The target is a peptidylprolyl isomerase from Basidiomycota, possibly one domain of the whole protein. Its sequence: MAKPGNRVSMRYVGKLQNGSVFDSNTKGRPFSFRLGKGEVIKGWDEGVKGMQVGSERRLTCPPHLAYGKTKLPGIPANSTLIFDVKLLEIK

The binder is a minibinder of 83 residues. The starting design, which serves as the first template: MLKIVEKLDSEPSGYGHQQPGNVYRLSDGRELYVNATEDEDEEDPDVIVYQIRLYLVDENENIKTYDGGLSSSIEEVIEKFLQ

Both the poses and the verdicts here are computed, by scoring interfaces that a model builds, and nothing is measured. Whether any of these designs really binds is unknown.

In the starting pose, a binder loop from Glu11 to Gln19 lies along the target. Tyr15 packs on the target's Leu72, Pro73 and Ile75, and its side chain hydrogen-bonds to the backbone of Phe22 and Pro73. His17 reaches among the target's Tyr12, Phe31, Trp44 and Phe83. Beside the loop, the binder's strands add polar and charged contacts: Thr37 on Phe31, Phe33 and Glu39, Asp39 with Arg7, Arg53 with Asp23, Glu61 with Lys71, and Asp67 with Arg29. Tyr33 lies on Leu72 and Pro73.

The first mutation is glutamine 18 to proline. In the template, Gln18 sits in the loop, packs on the target's Phe31 and hydrogen-bonds through its backbone to Tyr67. Annotation for glutamine 18 to proline: probably a much worse binder, as predicted. The template stays. The model finds no placement for this mutant that it can trust, so there are no new contacts to read. Proline has no polar side chain and is far more rigid than glutamine, which may be what this spot cannot accept.

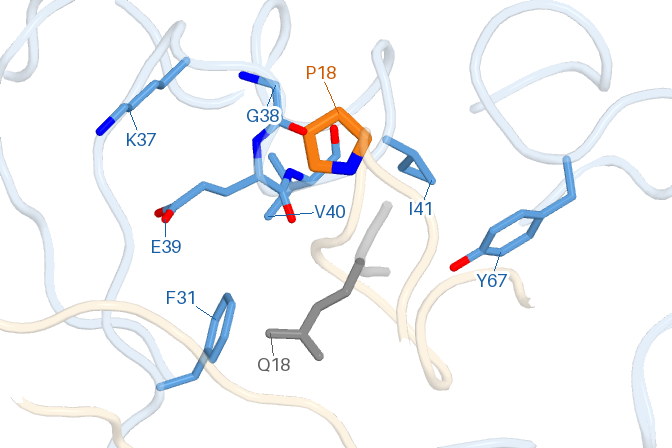
Glutamine 18 to proline, laid onto the earlier design's pose near the target's Phe31, Glu39 and Tyr67, with the old side chain gray, the new one orange and the target's residues blue. These views use one predicted model apiece and draw its polar contacts as dashes; the description keeps to bonds found in a majority of the models.

The next mutant combines histidine 17 to proline, glutamine 19 to proline and leucine 70 to isoleucine. His17 hydrogen-bonds to the target's Tyr12, packs on Tyr12, Phe31, Trp44 and Phe83, and makes backbone hydrogen bonds to Ile41 and Tyr67. Gln19 packs on Gly38 through Ile41 and pairs with Glu39, backbone to backbone. Leu70, on a strand, only grazes Arg29. The predicted outcome of this triple mutation for engagement of the target is an improvement, and the mutant becomes the template. Pro17 keeps Tyr12, Phe31, Trp44 and the backbone bond to Ile41; Pro19 rests on Glu39 and Val40; Ile70 now packs on Arg29. Several polar contacts are gone, so the gain may come from a stiffer loop, though the three mutations are never separated.

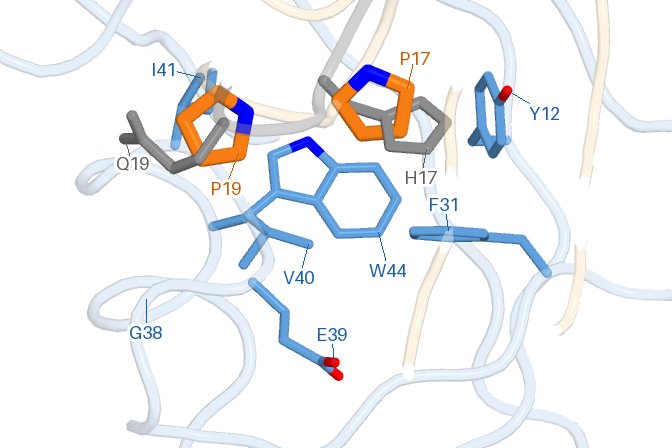
Histidine 17 to proline and glutamine 19 to proline, beside the target's Tyr12, Phe31, Trp44, Glu39 and Val40.

Now tyrosine 33 to tryptophan. Tyr33, on a strand, packs on the target's Leu72 and Pro73. Predicted binding by the tyrosine 33 to tryptophan variant trails that of the template by a wide margin, and the mutation is dropped. The model commits to no pose. Tryptophan is also aromatic but bulkier, so size is the likelier problem.

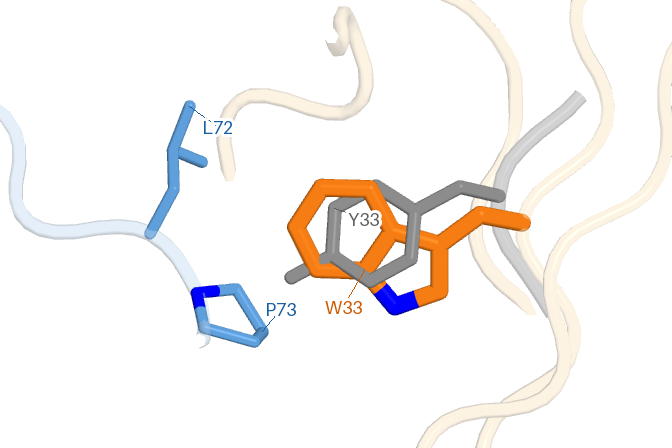
Tyrosine 33 to tryptophan, facing the target's Leu72 and Pro73.

The same mutation returns in company: aspartate 9 to asparagine, proline 12 to lysine and tyrosine 33 to tryptophan. Neither Asp9 nor Pro12, both in loops, holds a lasting contact in this template; Tyr33 packs as before. Annotation for the triple mutant: probably a worse binder, by prediction, and the template is kept. Here Trp33 does pack on Leu72 and Pro73, while Lys12 just grazes Leu72. Elsewhere, Gln18 loses its side-chain bond to the backbone of Glu39, Arg53 its bond to the backbone of Ser24, and Tyr55 its bond to Asp23. The bulk of Trp33 may again be the cost, but this mutant alone cannot assign it.

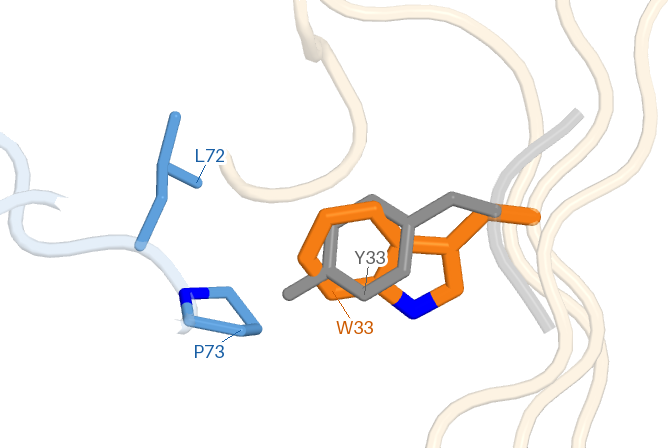
Tyrosine 33 to tryptophan as it appears in the triple mutant, with the target's Leu72 and Pro73.

Tyrosine 15 to serine comes next. Tyr15 is a busy loop residue: it packs on the target's Phe22, Asp23, Leu72, Pro73 and Ile75, its side chain hydrogen-bonds to the backbone of Phe22 and Pro73, and its own backbone bonds to Tyr67. The predicted outcome of tyrosine 15 to serine for engagement of the target is a large loss. The template stands. No dependable pose emerges. Serine keeps a hydroxyl but has no aromatic ring, so the missing ring probably matters most.

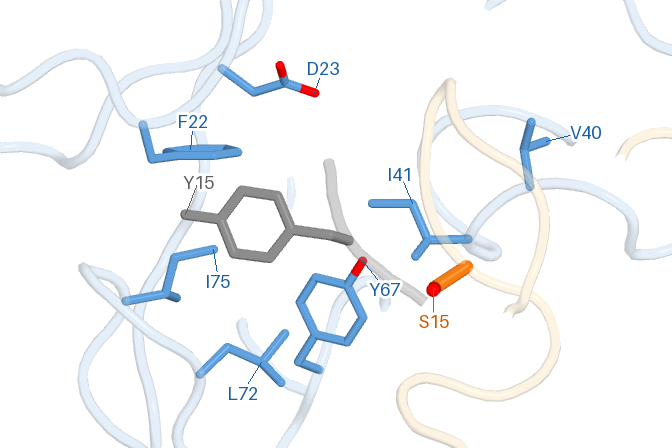
Tyrosine 15 to serine, laid onto the earlier design's pose near the target's Phe22, Asp23, Leu72 and Ile75.

Glutamate 11 to glutamine tests the start of the loop, where the Glu11 side chain hydrogen-bonds to the target's Thr70. Predicted binding by the glutamate 11 to glutamine variant resembles that of the template, which is retained. Gln11 only skims Thr70. The lost bond appears to be worth little here.

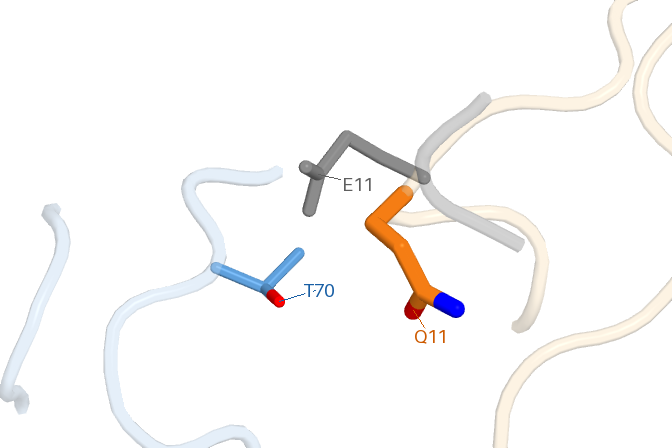
Glutamate 11 to glutamine, close to the target's Thr70.

Back to the middle of the loop with glutamine 18 to aspartate. In this template Gln18 packs on Phe31, hydrogen-bonds through its side chain to the backbone of Glu39, and bonds through its own backbone to Tyr67. Annotation for glutamine 18 to aspartate: probably a much worse binder, on the model's prediction. The mutation is not kept. Asp18 has only faint contact with Phe31, Tyr67 and the stretch from Glu39 to Ile41, and Arg53 loses its bond to the backbone of Ser24. A shorter, negatively charged side chain near the target's Glu39 is a plausible cause.

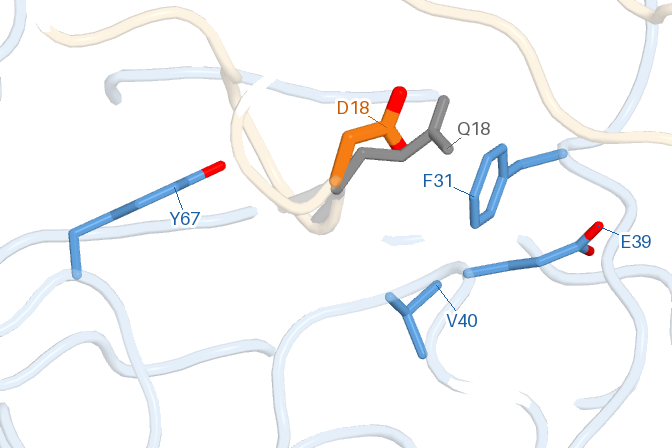
Glutamine 18 to aspartate, among the target's Phe31, Glu39, Val40 and Tyr67.

The following mutant carries aspartate 39 to tyrosine, glycine 69 to threonine and isoleucine 70 to valine. Asp39, on a strand, packs on the target's Arg7 and forms a salt bridge with it. Gly69 scarcely meets Arg29, and Ile70 packs on Arg29. The predicted outcome of the triple mutation for engagement of the target is a large loss, so the template remains. None of the three new residues has a placement worth reading. Tyrosine cannot replace the negative charge opposite Arg7, which may contribute, but the three mutations are not separated.

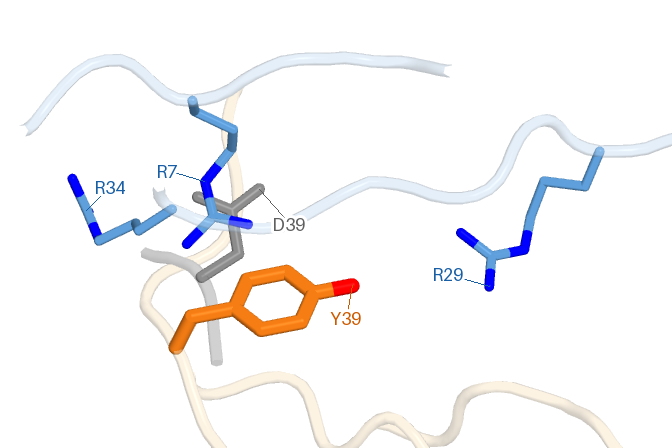
Aspartate 39 to tyrosine, next to the target's Arg7, Arg29 and Arg34.

Threonine 37 to valine is a small change on the same strand. Thr37 packs on the target's Phe31, Phe33 and Glu39, and its side chain hydrogen-bonds to the backbone of Ser32. Predicted binding by the threonine 37 to valine variant trails that of the template by far. The template holds its place. Val37 still packs on Phe31 and Phe33, but the bond to Ser32 is gone, as are contacts made by Gln18, Glu38 and Glu61. Valine is close to threonine in size but has no hydroxyl, so the lost polar group is the likely reason.

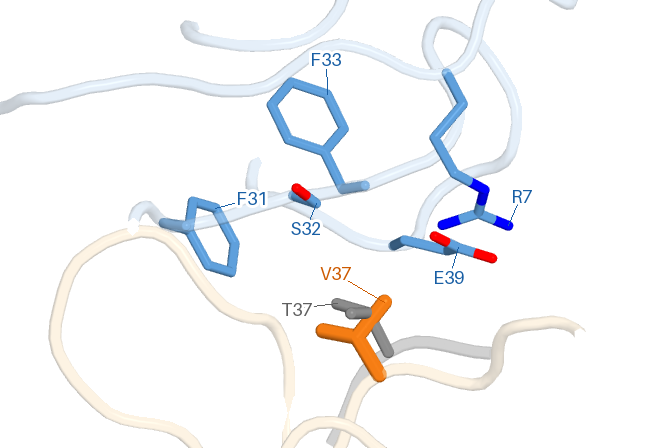
Threonine 37 to valine, against the target's Phe31, Ser32, Phe33 and Glu39.

Glutamine 18 to glutamate keeps nearly the same shape and adds a charge. The old contacts are those already described: Phe31, the backbone of Glu39, and Tyr67. Annotation for glutamine 18 to glutamate: probably a much worse binder, again a prediction. The template is unchanged. Glu18 keeps its packing on Phe31 but loses both hydrogen bonds. With size nearly constant, the added negative charge, close to the target's Glu39, is the likeliest fault.

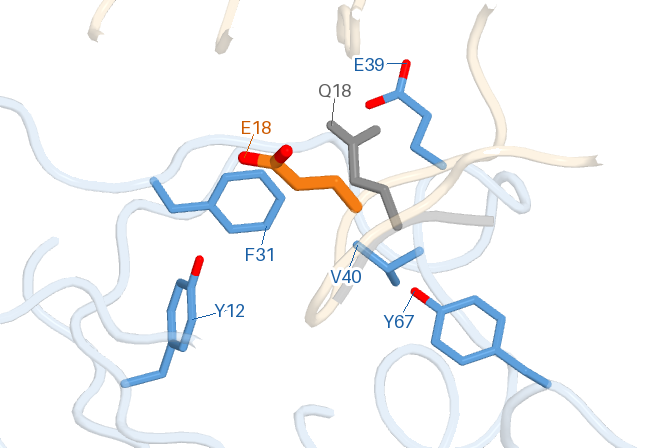
Glutamine 18 to glutamate, near the target's Phe31, Glu39 and Tyr67.

Glutamate 11 to arginine reverses the charge at the residue that bonds to Thr70. The predicted outcome of glutamate 11 to arginine for engagement of the target is no real change, and the template carries on. Arg11 holds no lasting contact. This edge of the loop seems to tolerate a change of charge as well as the loss of its bond.

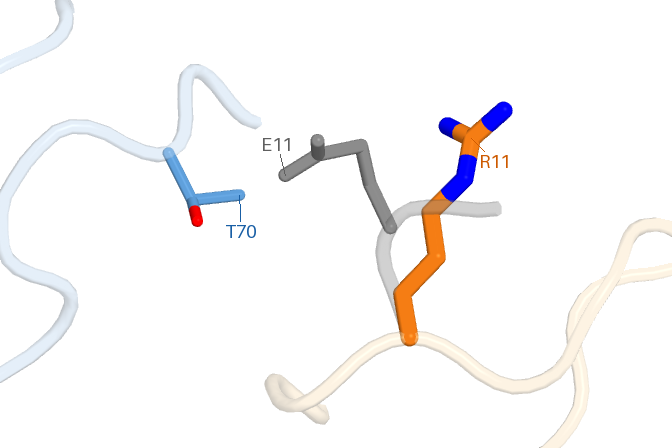
Glutamate 11 to arginine, close to the target's Thr70.

Aspartate 39 to glutamate keeps the charge and lengthens the side chain. Asp39 packs on Arg7 and pairs with it in a salt bridge. Predicted binding by the aspartate 39 to glutamate variant falls far below that of the template, which is kept. The model gives no reliable pose. Since the charge is the same, the extra length is the probable difficulty.

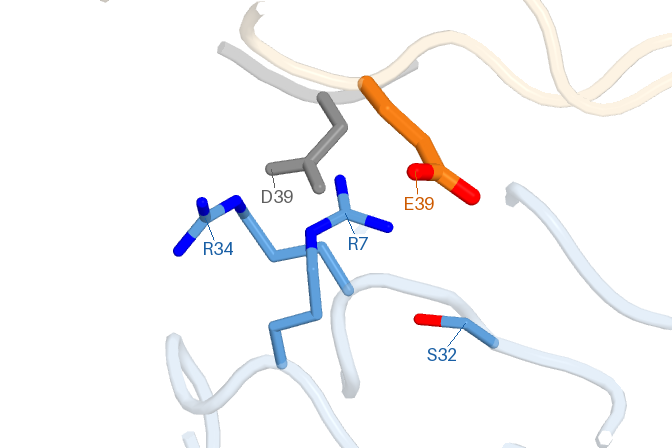
Aspartate 39 to glutamate, facing the target's Arg7, Ser32 and Arg34.

Another triple mutant: proline 19 to glutamate, glutamate 38 to arginine and aspartate 67 to threonine. Pro19 packs on the target's Glu39 and Val40. Glu38 bonds through its backbone to Arg7 and Glu39. Asp67 packs on Arg29 and forms a salt bridge with it. Annotation for the triple mutant: probably a much worse binder, as modelled, and it is set aside. No trustworthy contacts can be read. The loss of the negative charge opposite Arg29 may play a part, but the blame cannot be divided.

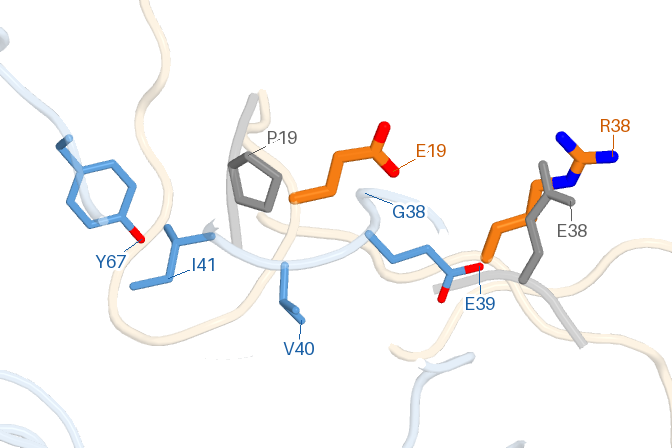
Proline 19 to glutamate and glutamate 38 to arginine, around the target's Gly38, Glu39, Val40 and Ile41.

Glycine 14 to aspartate puts a side chain where there was none. Gly14, in the loop, hydrogen-bonds through its backbone to the target's Tyr67. The predicted outcome of glycine 14 to aspartate for engagement of the target is a large loss. The template stays in use. The mutant has no settled pose. Glycine is the smallest and most flexible residue, so any side chain may disturb the loop here.

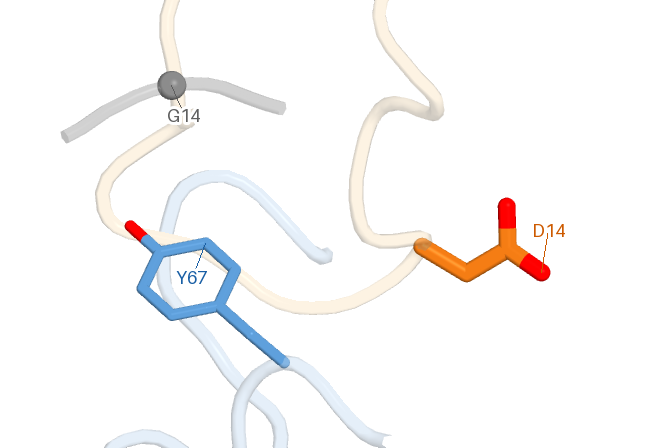
Glycine 14 to aspartate, laid onto the earlier design's pose by the target's Tyr67.

Glycine 14 changes again, now to glutamine, together with proline 19 to serine and glutamate 61 to tryptophan. Gly14 and Pro19 hold the contacts just given. Glu61, on a strand, forms a salt bridge with the target's Lys71, packs on Pro73 and bonds through its side chain to the backbone of Gly74. Predicted binding by this triple variant trails that of the template by a large margin, and the template survives. Once more the pose is unresolved. Tryptophan cannot carry the charge that faces Lys71, one possible cause among three.

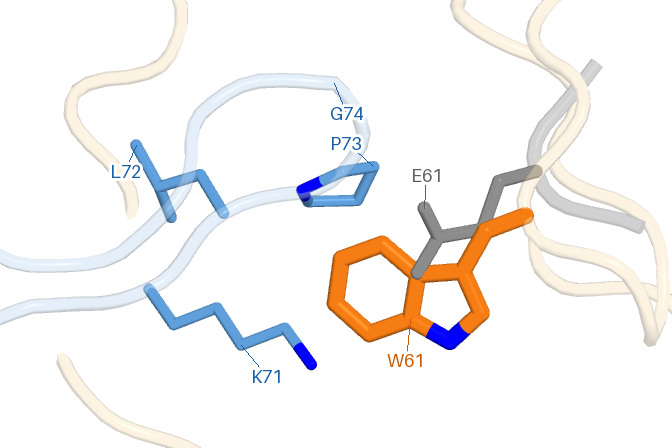
Glutamate 61 to tryptophan, near the target's Lys71, Leu72, Pro73 and Gly74.

Tyrosine 33 to arginine replaces the ring on Leu72 and Pro73 with a long, charged chain. Annotation for tyrosine 33 to arginine: probably a much worse binder, by prediction. The template is not replaced. The model cannot place this mutant with any assurance. A positive charge in place of an aromatic ring probably suits these two nonpolar residues poorly.

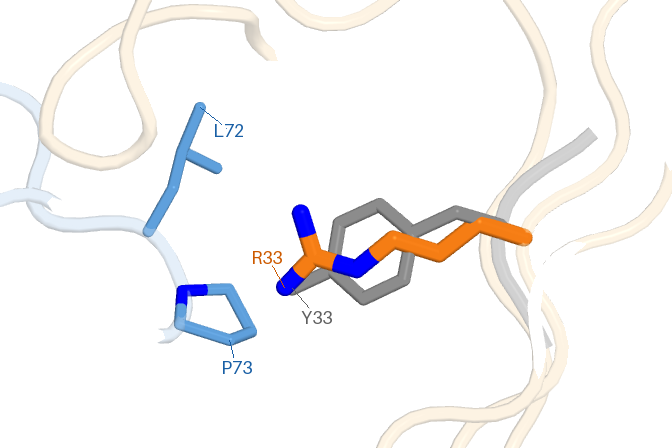
Tyrosine 33 to arginine, laid onto the earlier design's pose over the target's Leu72 and Pro73.

Proline 20 to glutamate alters a loop residue that has no lasting contact with the target. The predicted outcome of proline 20 to glutamate for engagement of the target is an improvement, and this mutant is the new template. Glu20 gains no contact either, and Gln18 loses its side-chain bond to the backbone of Glu39. The contacts do not explain the gain.

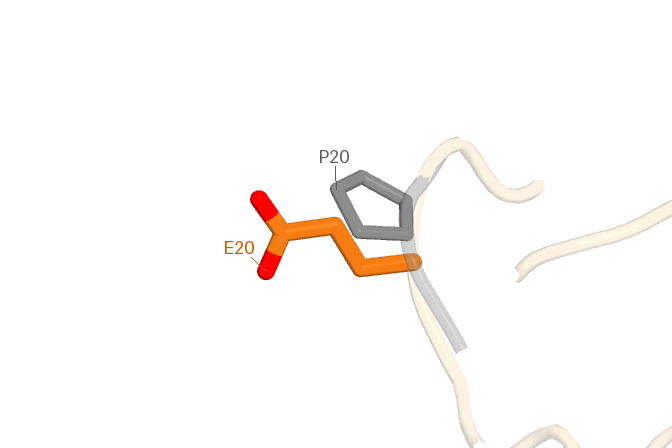
Proline 20 to glutamate, with no target residue close enough to be drawn.

On this template comes proline 19 to alanine, threonine 37 to asparagine and aspartate 39 to glutamate. Pro19 packs on the target's Glu39, Val40 and Ile41; Thr37 and Asp39 hold their usual places on Phe31, Phe33, Glu39, Ser32 and Arg7. Predicted binding by the triple variant trails that of the template, which goes forward unchanged. Ala19 packs only on Val40 but pairs with Glu39, backbone to backbone. Asn37 keeps the bond to Ser32 without the packing, and Glu39 of the binder merely brushes Arg7 and Ser32. The weaker packing may explain the loss, with no way to divide it among the three.

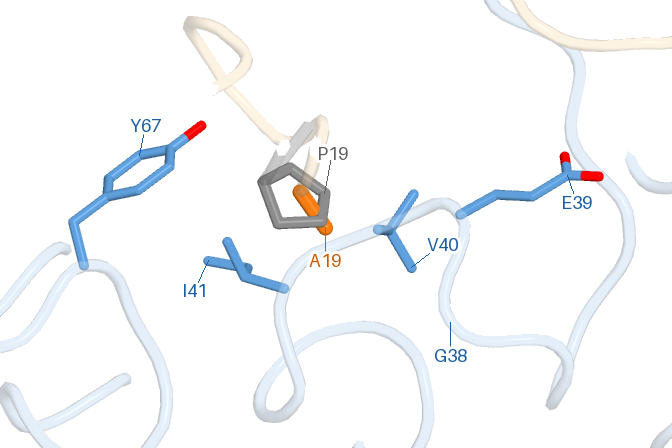
Proline 19 to alanine, near the target's Glu39, Val40 and Ile41.

Proline 12 to lysine is now tried alone. In this template Pro12 packs on the target's Tyr67, Thr70 and Leu72. Annotation for proline 12 to lysine: probably a better binder, as predicted, and it becomes the template. Lys12 makes only light contact with Ala66, Tyr67, Thr70 and Leu72. The contacts look weaker, not stronger, so they leave the gain unexplained.

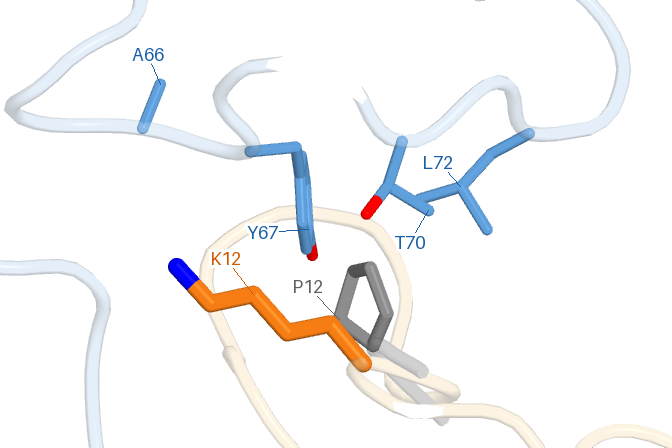
Proline 12 to lysine, beside the target's Ala66, Tyr67, Thr70 and Leu72.

This last template is the overall best, predicted to be far better than the starting design. It carries lysine 12, proline 17, proline 19, glutamate 20 and isoleucine 70: MLKIVEKLDSEKSGYGPQPEGNVYRLSDGRELYVNATEDEDEEDPDVIVYQIRLYLVDENENIKTYDGGISSSIEEVIEKFLQ

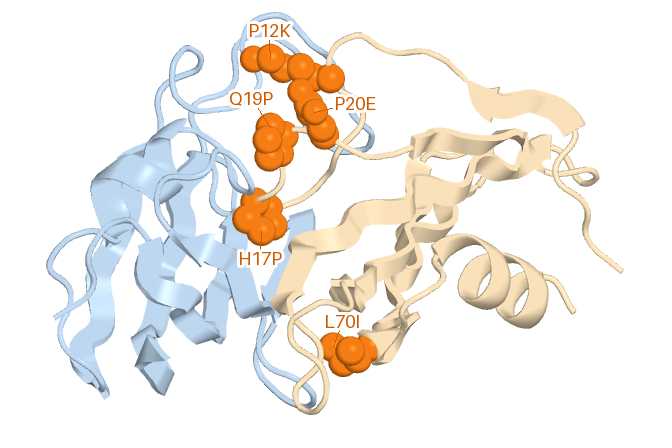
The whole final complex, target pale blue and binder pale orange, with the side chains that differ from the start as orange spheres.

What the predictions favor for this target is a close-fitting loop flanked by well-matched polar strands. In the loop, position 15 needs a large aromatic side chain for the surface formed by Phe22, Leu72, Pro73 and Ile75; serine fails there. Position 14 is best left as glycine: aspartate alone costs a great deal, and glutamine fails in a group. Position 18 favors neutral, polar glutamine beside Phe31 and Tyr67; proline, aspartate and glutamate all fare far worse. Prolines at 17 and 19 suit the surface from Phe31 to Trp44, but they arrived together with isoleucine 70, so their separate worth is unknown. Glutamate, serine and alanine at 19 appear only in losing groups.

On the strands, position 33 wants tyrosine over Leu72 and Pro73, neither the larger tryptophan nor the charged arginine. Position 37 wants threonine, which joins packing on Phe31 and Phe33 to a hydrogen bond with Ser32; valine loses that bond and much of the predicted binding. Position 39 wants aspartate opposite Arg7, since glutamate, with the same charge, does far worse. Negative residues at 61 and 67 match Lys71 and Arg29, and replacing them fails, though only in groups. Arg53 and Tyr55, which meet Asp23, and Gln51, which meets Arg29, Pro30 and Ser32, are never changed, so their importance is inferred from contacts alone.

The rim is more forgiving. Position 11 accepts glutamine or arginine with little change, and lysine 12 and glutamate 20 are each predicted to help without better contacts to show for it. The predictions therefore favor trying new charges at the rim, while avoiding added bulk at 14 and 33, negative charge at 18, and any change of length at 39.